# Side-chain swaps in a minibinder against Immunity protein 10

A single phenylalanine lies in the site studied here on Immunity protein 10 from Streptomyces. It belongs to a stretch of strands that also displays valines, cysteines and a glutamine, while a helical part of the site mixes leucine with acidic side chains.

Target sequence: MKFWRKKPQTSDWVIRHVESGESIPGMVFTIYVAESDASEDVRYFDLQCALGEPTAQDVDLELDSYCIVNDAGGVQFGGLDEVTMGPDGLVLSFQDDAVEELELSSHVVTLGIDSAIDVDEVRAGLRKVLSYGNPRKVPQMNL

Starting minibinder, 72 residues: MKVTKEEVKKVLKEVAKEYGANLAPVDITLSDGESLAVQVPVPKDSDGDLIGEIAEDIKERLEEIEEENERQ

This is the structural model for those sequences.
Amino acid sequence: MKFWRKKPQTSDWVIRHVESGESIPGMVFTIYVAESDASEDVRYFDLQCALGEPTAQDVDLELDSYCIVNDAGGVQFGGLDEVTMGPDGLVLSFQDDAVEELELSSHVVTLGIDSAIDVDEVRAGLRKVLSYGNPRKVPQMNL
Amino acid sequence: MKVTKEEVKKVLKEVAKEYGANLAPVDITLSDGESLAVQVPVPKDSDGDLIGEIAEDIKERLEEIEEENERQ
């Protein structure tokens, strides 16, 4: 046993595929992070926001934030407390409602980032999407 | 409008799970003349025809809820 060895770090899964851009031109921006480029049975987070300002009805209905979709079929507006991109990857800390809606096993999801991934694309996409709309729903970002 | 905020949010979440969660702005006019100007969940790479179909589905679901509420 090495005398300065930290506890082995584990991630829930590793980002090996990223897509970002306007999924509907002029209307929606997305940052999609996934375990692979497979079309089925892949773990993913698809984080998205509108490009236009929220309407008064969007605000009243609490649709005035980013939206998170995942592989469980969950759809959550807002729901992040904190996002950290560090040397070990990406750490997402979720609120109770998001854990329930996205069927997460923990409030904290730790994702590795494959060496082939453009980390700057992920960072820029997250910063853009997560700052959209209602300031109260914007997580603390350590990007 | 004769539906609650919760009923509208529920319909929008159901539609998002069925079609996709990309938000596109639409105007929906209900049969009683009331309108919603909301972000509507649609699939990635949607075109105007599909967005219109999803908006019509939302309208129909909301009008069904209005009719049920009026019977009660």
């Amino acid at each position: 046993m090495k005398f300065w060895r930290k506890k082995p770090q584990t991630s829930d899964w590793v980002i090996r595929h990223v897509e970002s851009g306007e999924s509907i031109p002029g209307m929606v921006f997305t940052i999609y992070v996934a375990e692979s480029d497979a079309s089925e049975d892949v773990r993913y987070f698809d984080l998205q926001c509108a490009l236009g300002e929220p309407t008064a009805q969007d605000v009243d209905l609490e649709l005035d934030s980013y939206c998170i979709v995942n592989d469980a079929g969950g759809v959550q507006f807002g729901g992040l407390d904190e996002v950290t991109m560090g040397p070990d990857g990406l750490v997402l800390s979720f609120q109770d409602d998001a854990v329930e809606e996205l069927e997460l096993s923990s409030h904290v999801v730790t994702l590795g980032i494959d060496s082939a991934i453009d980390v700057d694309e992920v960072r820029a996409g997250l910063r853009k999407v997560l700052s959209y709309g209602n300031p109260r729903k914007v997580p603390q970002m350590n990007l | 409008m004769k539906v609650t905020k919760e009923e509208v949010k529920k319909v929008l979440k159901e539609v998002a799970k069925e079609y996709g969660a990309n938000l596109a702005p639409v105007d929906i006019t209900l049969s009683d003349g009331e309108s919603l100007a909301v972000q509507v969940p649609v699939p990635k790479d949607s075109d105007g025809d599909l967005i219109g179909e999803i908006a019509e589905d939302i309208k129909e679901r909301l009008e069904e809820i209005e009719e049920e509420n009026e019977r009660q």

Every structure and binding outcome here comes from computation, and none from experiment.

At the start, the binder's helix 1 rests against target L61 and V75. Its strand 1 meets target Q48, F77 and M27, and its strand 2 makes backbone hydrogen bonds with target T55, Q57 and D58. Each trial applies one or more swaps to the best binder so far, called the working design.

## Trial 1: K5R

K5R leaves the modelled likelihood of binding about the same. In helix 1, lysine lies against target D60 and L61. Arginine keeps the L61 contact and forms a salt bridge with D60, but pairing the charges brings no clear advantage, so K5 stays.

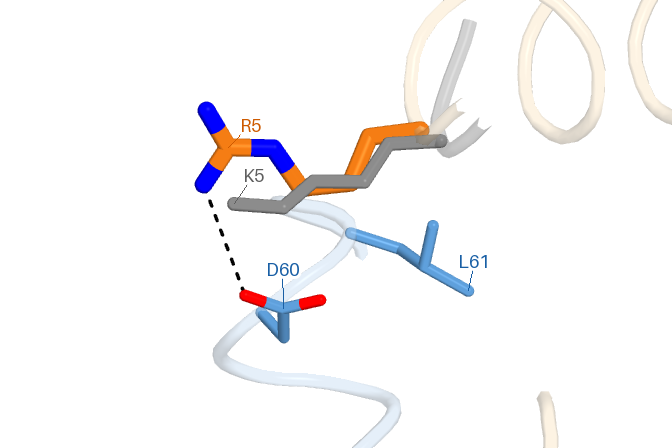
K5R beside target D60 and L61, with the old side chain gray, the new one orange and target residues blue. Here and below, any dashes link polar atoms that lie close in one sampled model; the discussion ignores those that don't recur across predictions.

## Trial 2: P25L/S35L

With P25L/S35L, the model finds binding about as likely as before. Position 25, in strand 1, trades contact with target M27 for T55, and binder Q39 gains a hydrogen bond to the backbone of target L63. Position 35, in strand 2, keeps its backbone bond to target Q57. Neither swap is kept.

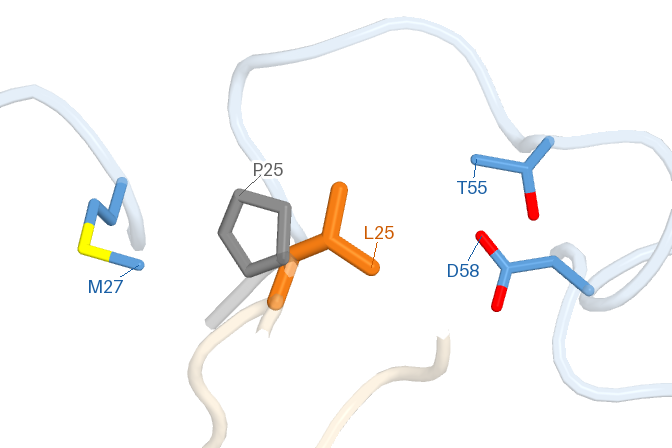
P25L with target M27, T55 and D58.

## Trial 3: N22I

N22I makes no appreciable difference to predicted binding. This strand 1 position loses its hydrogen bond to target S23 and instead nestles against S23, I24 and V28, still touching Q48. The added nonpolar contact may simply offset the lost polar one. N22 stays.

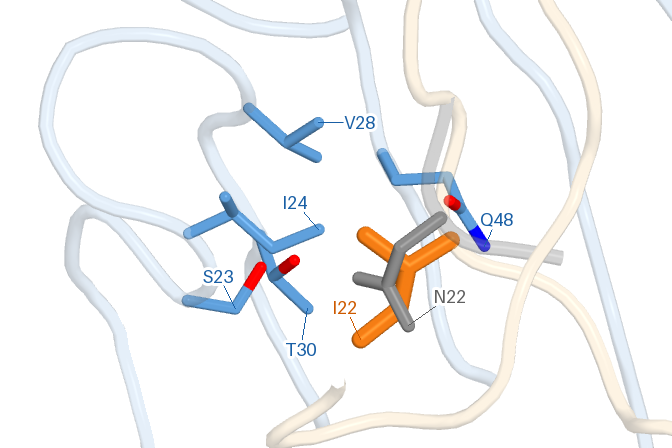
N22I among target S23, I24, V28 and Q48.

## Trial 4: A21Q

By the model, A21Q is about as likely to bind as the working design. Alanine, in the loop before strand 1, touches target V69 and V75. Glutamine keeps V69 and the backbone bond to target Q48, but loses V75 and finds no partner for its amide. It is set aside.

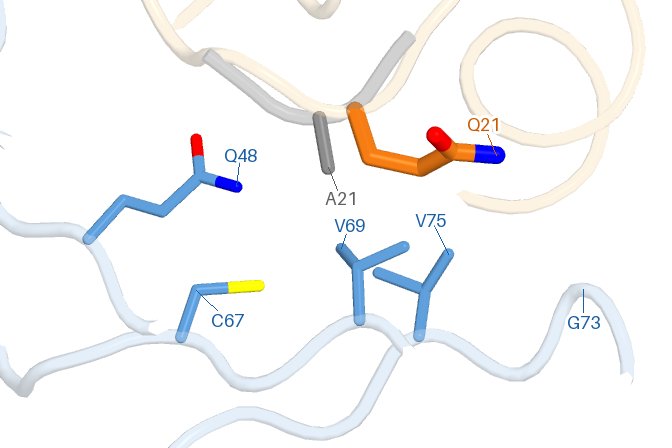
A21Q with target Q48, V69 and V75.

## Trial 5: L12M/A21L/A37Q

L12M/A21L/A37Q is less likely to bind, by the model, and is dropped. Beforehand, binder L12 in helix 1 grazes target L61 and L63, binder A21 touches target V69 and V75, and binder A37 in strand 2 has backbone bonds to target T55 and Q57. The variant cannot be placed reliably, so contacts cannot identify the harmful swap.

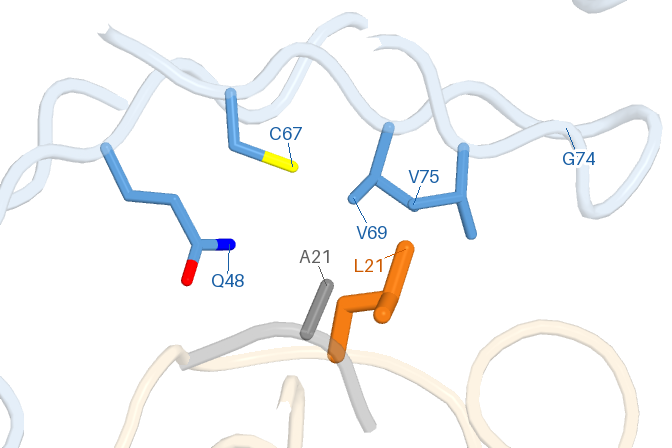
A21L with target Q48, C67, V69 and V75.

## Trial 6: Q39M

The predicted chance of binding holds steady with Q39M. In strand 2, glutamine contacts target A50 and D58, with a backbone bond to D58; methionine only brushes these and nearby hydrophobic residues. Binder L23 and P41 gain packing, while hydrogen bonds to target S23, Q48 and T55 disappear. The exchange appears even, and Q39 stays.

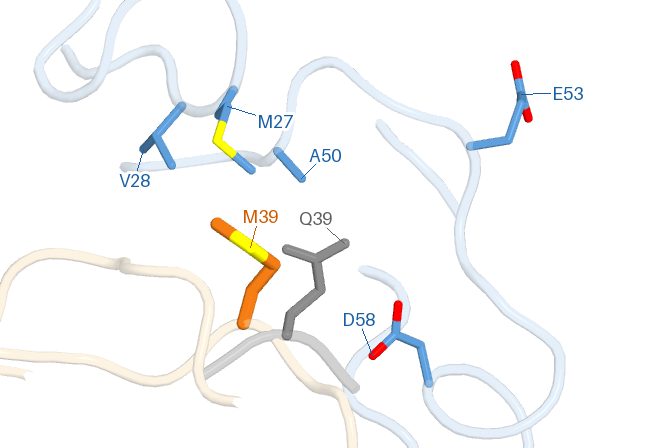
Q39M among target M27, V28, A50 and D58.

## Trial 7: V8I/S35E

V8I/S35E comes out level with the working design in the model and is not kept. In helix 1, isoleucine meets target L61 as valine does. Position 35 retains its backbone bond to target Q57, which plausibly depends little on the side chain, while binder N22 loses its backbone bond to target Q48.

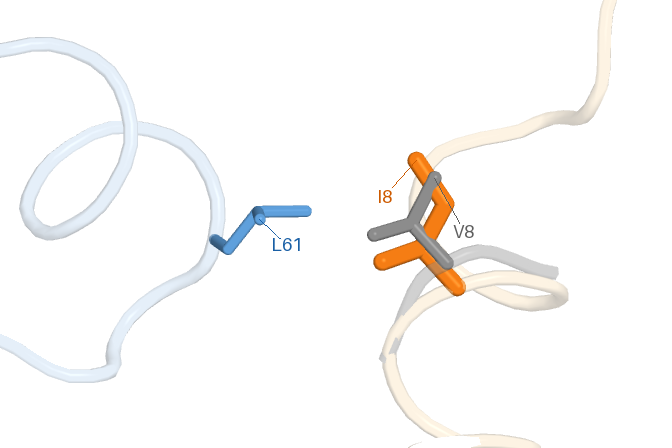
V8I beside target L61.

## Trial 8: Q39F

Binding is predicted to be about equally likely with Q39F. The ring settles against target M27, V28 and A50, and binder L23 gains target V28 and C49. Backbone bonds to target D58, Q48 and T55 are lost. As with methionine, hydrophobic contact seems to come at the expense of hydrogen bonding, and the starting design stands.

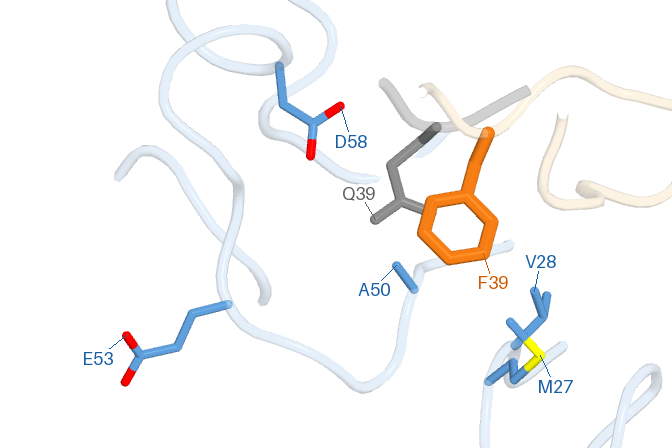
Q39F among target M27, V28, A50 and D58.

## Trial 9: L23I/A37D/P41I

L23I/A37D/P41I is more likely to bind, by the model, and becomes the working design. In strand 1, leucine 23 contacts only target F77. Isoleucine also reaches V28, Q48, C49, A50 and C67, and makes a backbone bond to Q48. In strand 2, binder I41 covers target V75 and F77, where proline has no lasting contact, and D37 keeps its backbone bonds while leaning on target T55.

Some contacts fade at binder A21, N22 and Q39. Fuller coverage of the hydrophobic strands is a plausible reason for the gain, though no single swap can be credited.

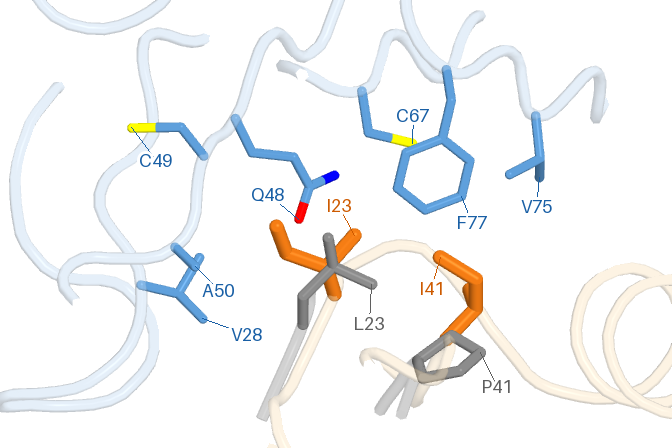
L23I and P41I with target V28, Q48, C49, A50, C67, V75 and F77.

## Trial 10: A21G

A21G makes binding more likely in the model and is carried forward. The backbone bond to target Q48 persists. Binder N22 gains contact with target I24 and a hydrogen bond to Q48, while binder K5 loses one to the backbone of target D60. Glycine's flexibility may help the loop seat the adjoining strand.

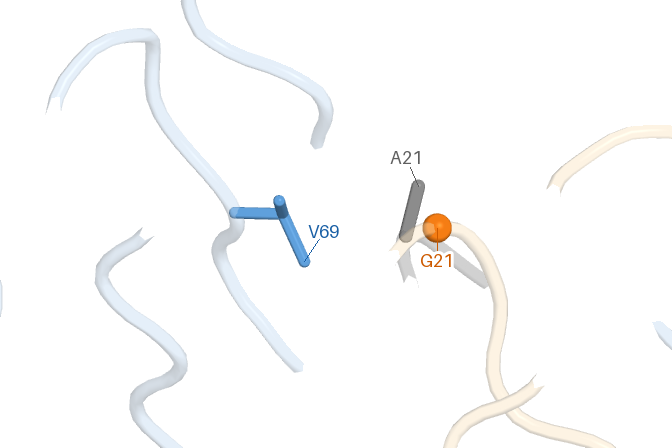
A21G beside target V69.

## Trial 11: N22S

The model rates N22S more likely to bind, so it joins the working design. Asparagine hydrogen-bonds to target S23 and Q48 and touches I24, whereas serine only skims S23, V28 and Q48. Elsewhere, binder K9 gains a salt bridge with target E62. The thinner local contacts do not explain the improvement.

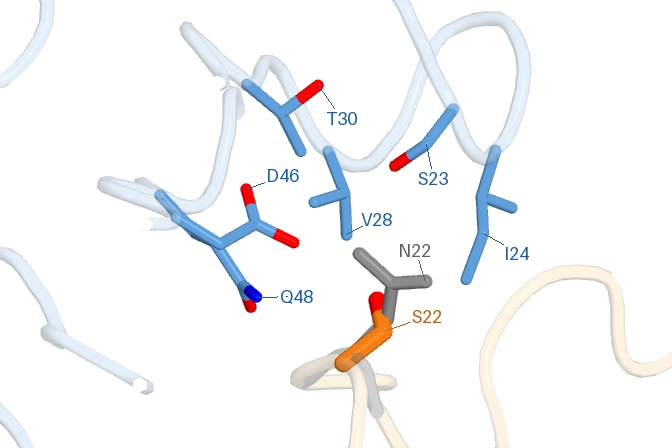
N22S among target S23, I24, V28 and Q48.

## Trial 12: K9R/V38S/Q39E

K9R/V38S/Q39E is far less likely to bind, by the model, and is discarded. In helix 1, arginine exchanges the salt bridge with target E62 for a bond to the L61 backbone. In strand 2, position 38 trades packing against target Q57 for a hydrogen bond to D58, and E39 brings negative charge close to that same aspartate. Binder I23 loses target C49, A50 and F77. Repulsion and looser packing may both contribute.

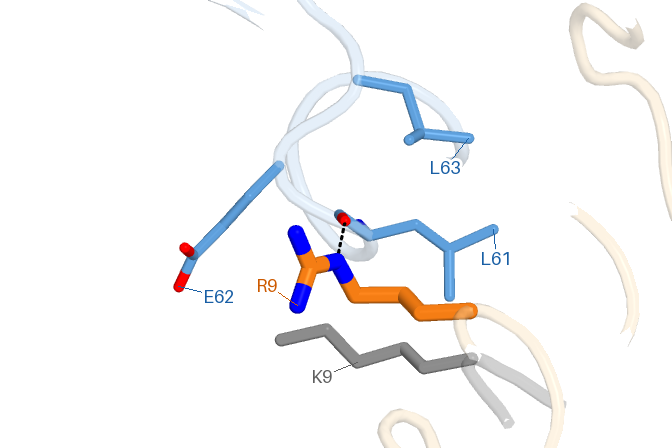
K9R with target L61, E62 and L63.

## Trial 13: G21A/I23V/E34K

Predicted binding becomes far less likely with G21A/I23V/E34K, and none is kept. Position 21 loses its backbone bond to target Q48. Valine at 23 keeps its own, but packs against only target C67 and F77, suggesting it is too small for this surface. Position 34, in strand 2, has no stable contact either way. Since the helpful glycine also goes, valine cannot take sole blame.

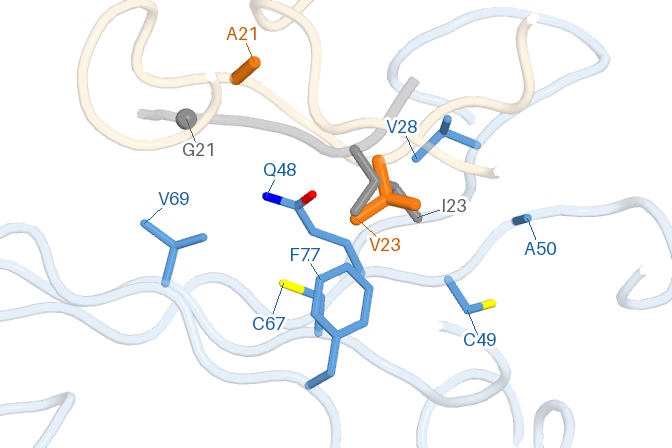
I23V and G21A with target V28, Q48, C49, A50, C67, V69 and F77.

## Trial 14: V8W/S35Q

The model finds V8W/S35Q far less likely to bind, and the pair is dropped. Tryptophan reaches target L63 as well as L61, but binder K5 shifts from target D60 to E62, binder K9 leaves L61, and binder I41 leaves target F77. Position 35 keeps its backbone bond. The bulky ring may displace the binder, although it is not tested alone.

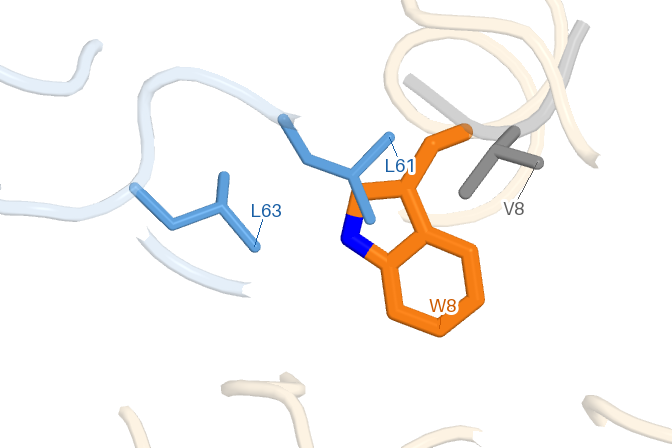
V8W beside target L61 and L63, with the old binder laid onto the new pose.

## Trial 15: V38A/Q39M/I41K

With V38A/Q39M/I41K, binding is far less likely by the model, and the swaps are rejected. The original strand 2 residues respectively touch target Q57, bond to D58, and cover V75 and F77. No dependable arrangement emerges for the variant. A lysine facing hydrophobic residues could be costly, but that remains an inference.

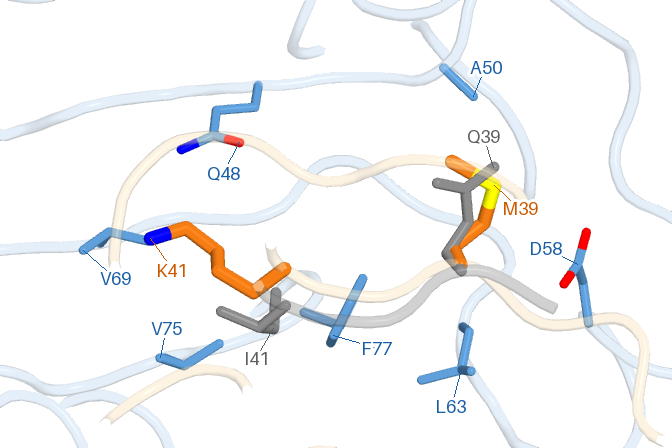
Q39M and I41K with target A50, D58, V75 and F77.

## Trial 16: A16E/D27N

A16E/D27N is more likely to bind, by the model, and both swaps are carried forward. In helix 1, glutamate keeps alanine's contact with target V75 but sits near the like-charged target E101. Position 27, in strand 1, has no persistent contact before or after, and binder K9 loses its salt bridge with target E62. These contacts do not account for the gain.

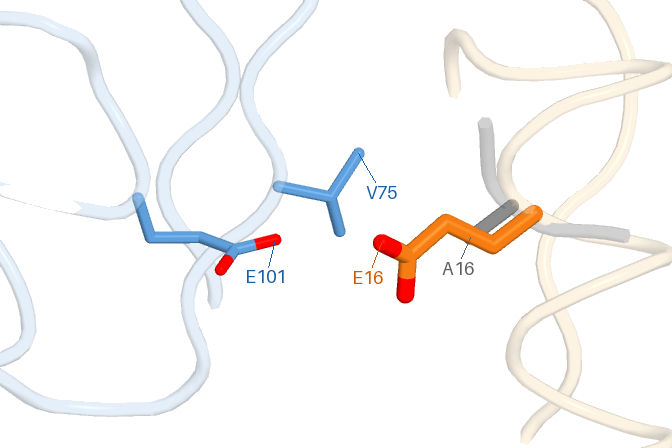
A16E with target V75 and E101.

## Trial 17: E34S

E34S leaves the computed likelihood of binding essentially unchanged. Neither side chain engages the target consistently from this strand 2 position, which fits the neutral result. E34 stays.

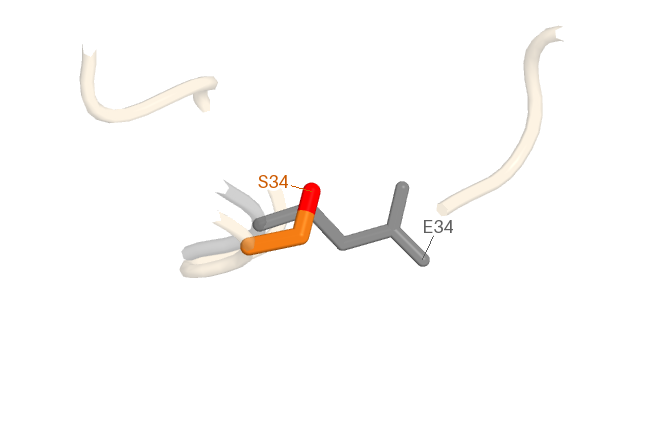
E34S, with no target residue close enough to be drawn.

## Trial 18: K44M

K44M makes the design less likely to bind in the model. In the working design, this loop lysine forms a salt bridge with target D46. Methionine still touches D46 but cannot pair with its charge. As the swap stands alone, it suggests that the charge matters, and K44 is retained.

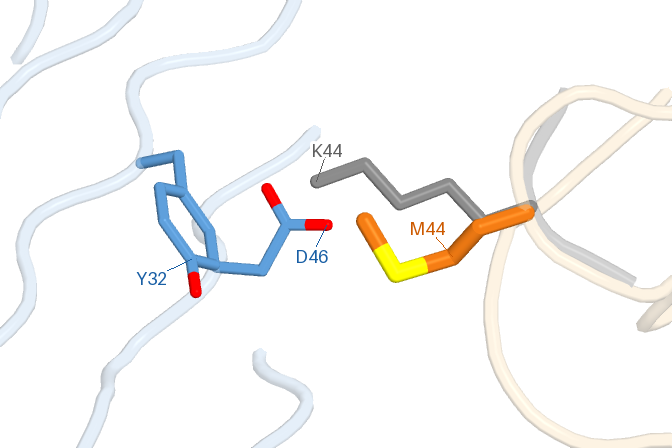
K44M with target Y32 and D46.

## Trial 19: V8I/E16A/I65V

By the model, V8I/E16A/I65V is less likely to bind, and it is not adopted. Position 8 still meets target L61, and position 65, in helix 2, has no stable target contact. Alanine at 16 keeps target V75 and removes the like charge near E101. The contacts leave the decline unexplained; a benefit from E16 would fit trial 16, but neither trial isolates it.

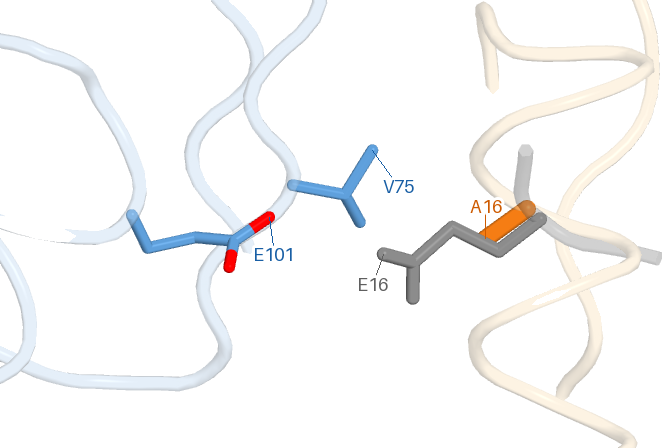
E16A with target V75 and E101.

## The resulting design and what the target wants

The best design is the one from trial 16, carrying A16E/A21G/N22S/L23I/D27N/A37D/P41I. The model finds it far more likely to bind than the start and predicts its interface with confidence.

Final sequence: MKVTKEEVKKVLKEVEKEYGGSIAPVNITLSDGESLDVQVIVPKDSDGDLIGEIAEDIKERLEEIEEENERQ

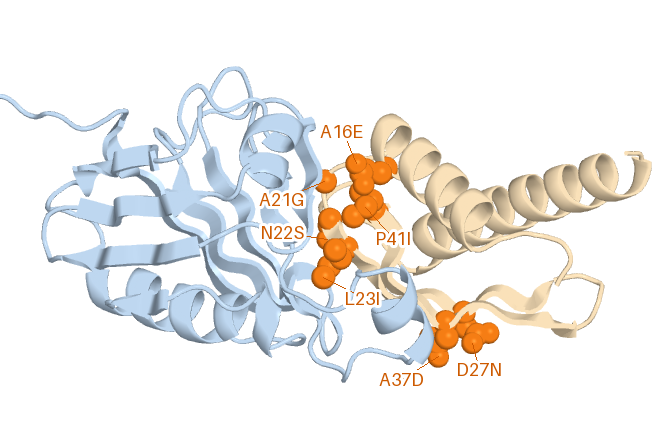
The final complex, with the target pale blue, the binder pale orange and side chains that differ from the start as orange spheres.

The predictions favor branched hydrophobic side chains over the target's strands: binder I23 across target V28, Q48, C49, A50, C67 and F77, and binder I41 on target V75 and F77. These arrive together with D37, so their separate shares are unknown. Just before I23, single swaps support glycine at 21 and serine at 22.

Around this core, the favored design keeps backbone bonds from binder 21 and 23 to target Q48, and from binder 35, 37 and 39 to target T55, Q57 and D58. Binder V8, K5 and K9 rest against target L61, and binder E16 against target V75. Binder lysines 5, 13 and 44 pair with target D60, E101 and D46, respectively, with the most direct support for a positive charge at 44.

The predictions argue against removing that charge and, on the less specific evidence of combined swaps, against tryptophan at 8, a smaller side chain at 23 or 38, an acid at 39 beside target D58, and lysine at 41. They also show no reward for extra hydrophobic contact at 22 or 39 when it costs hydrogen bonds.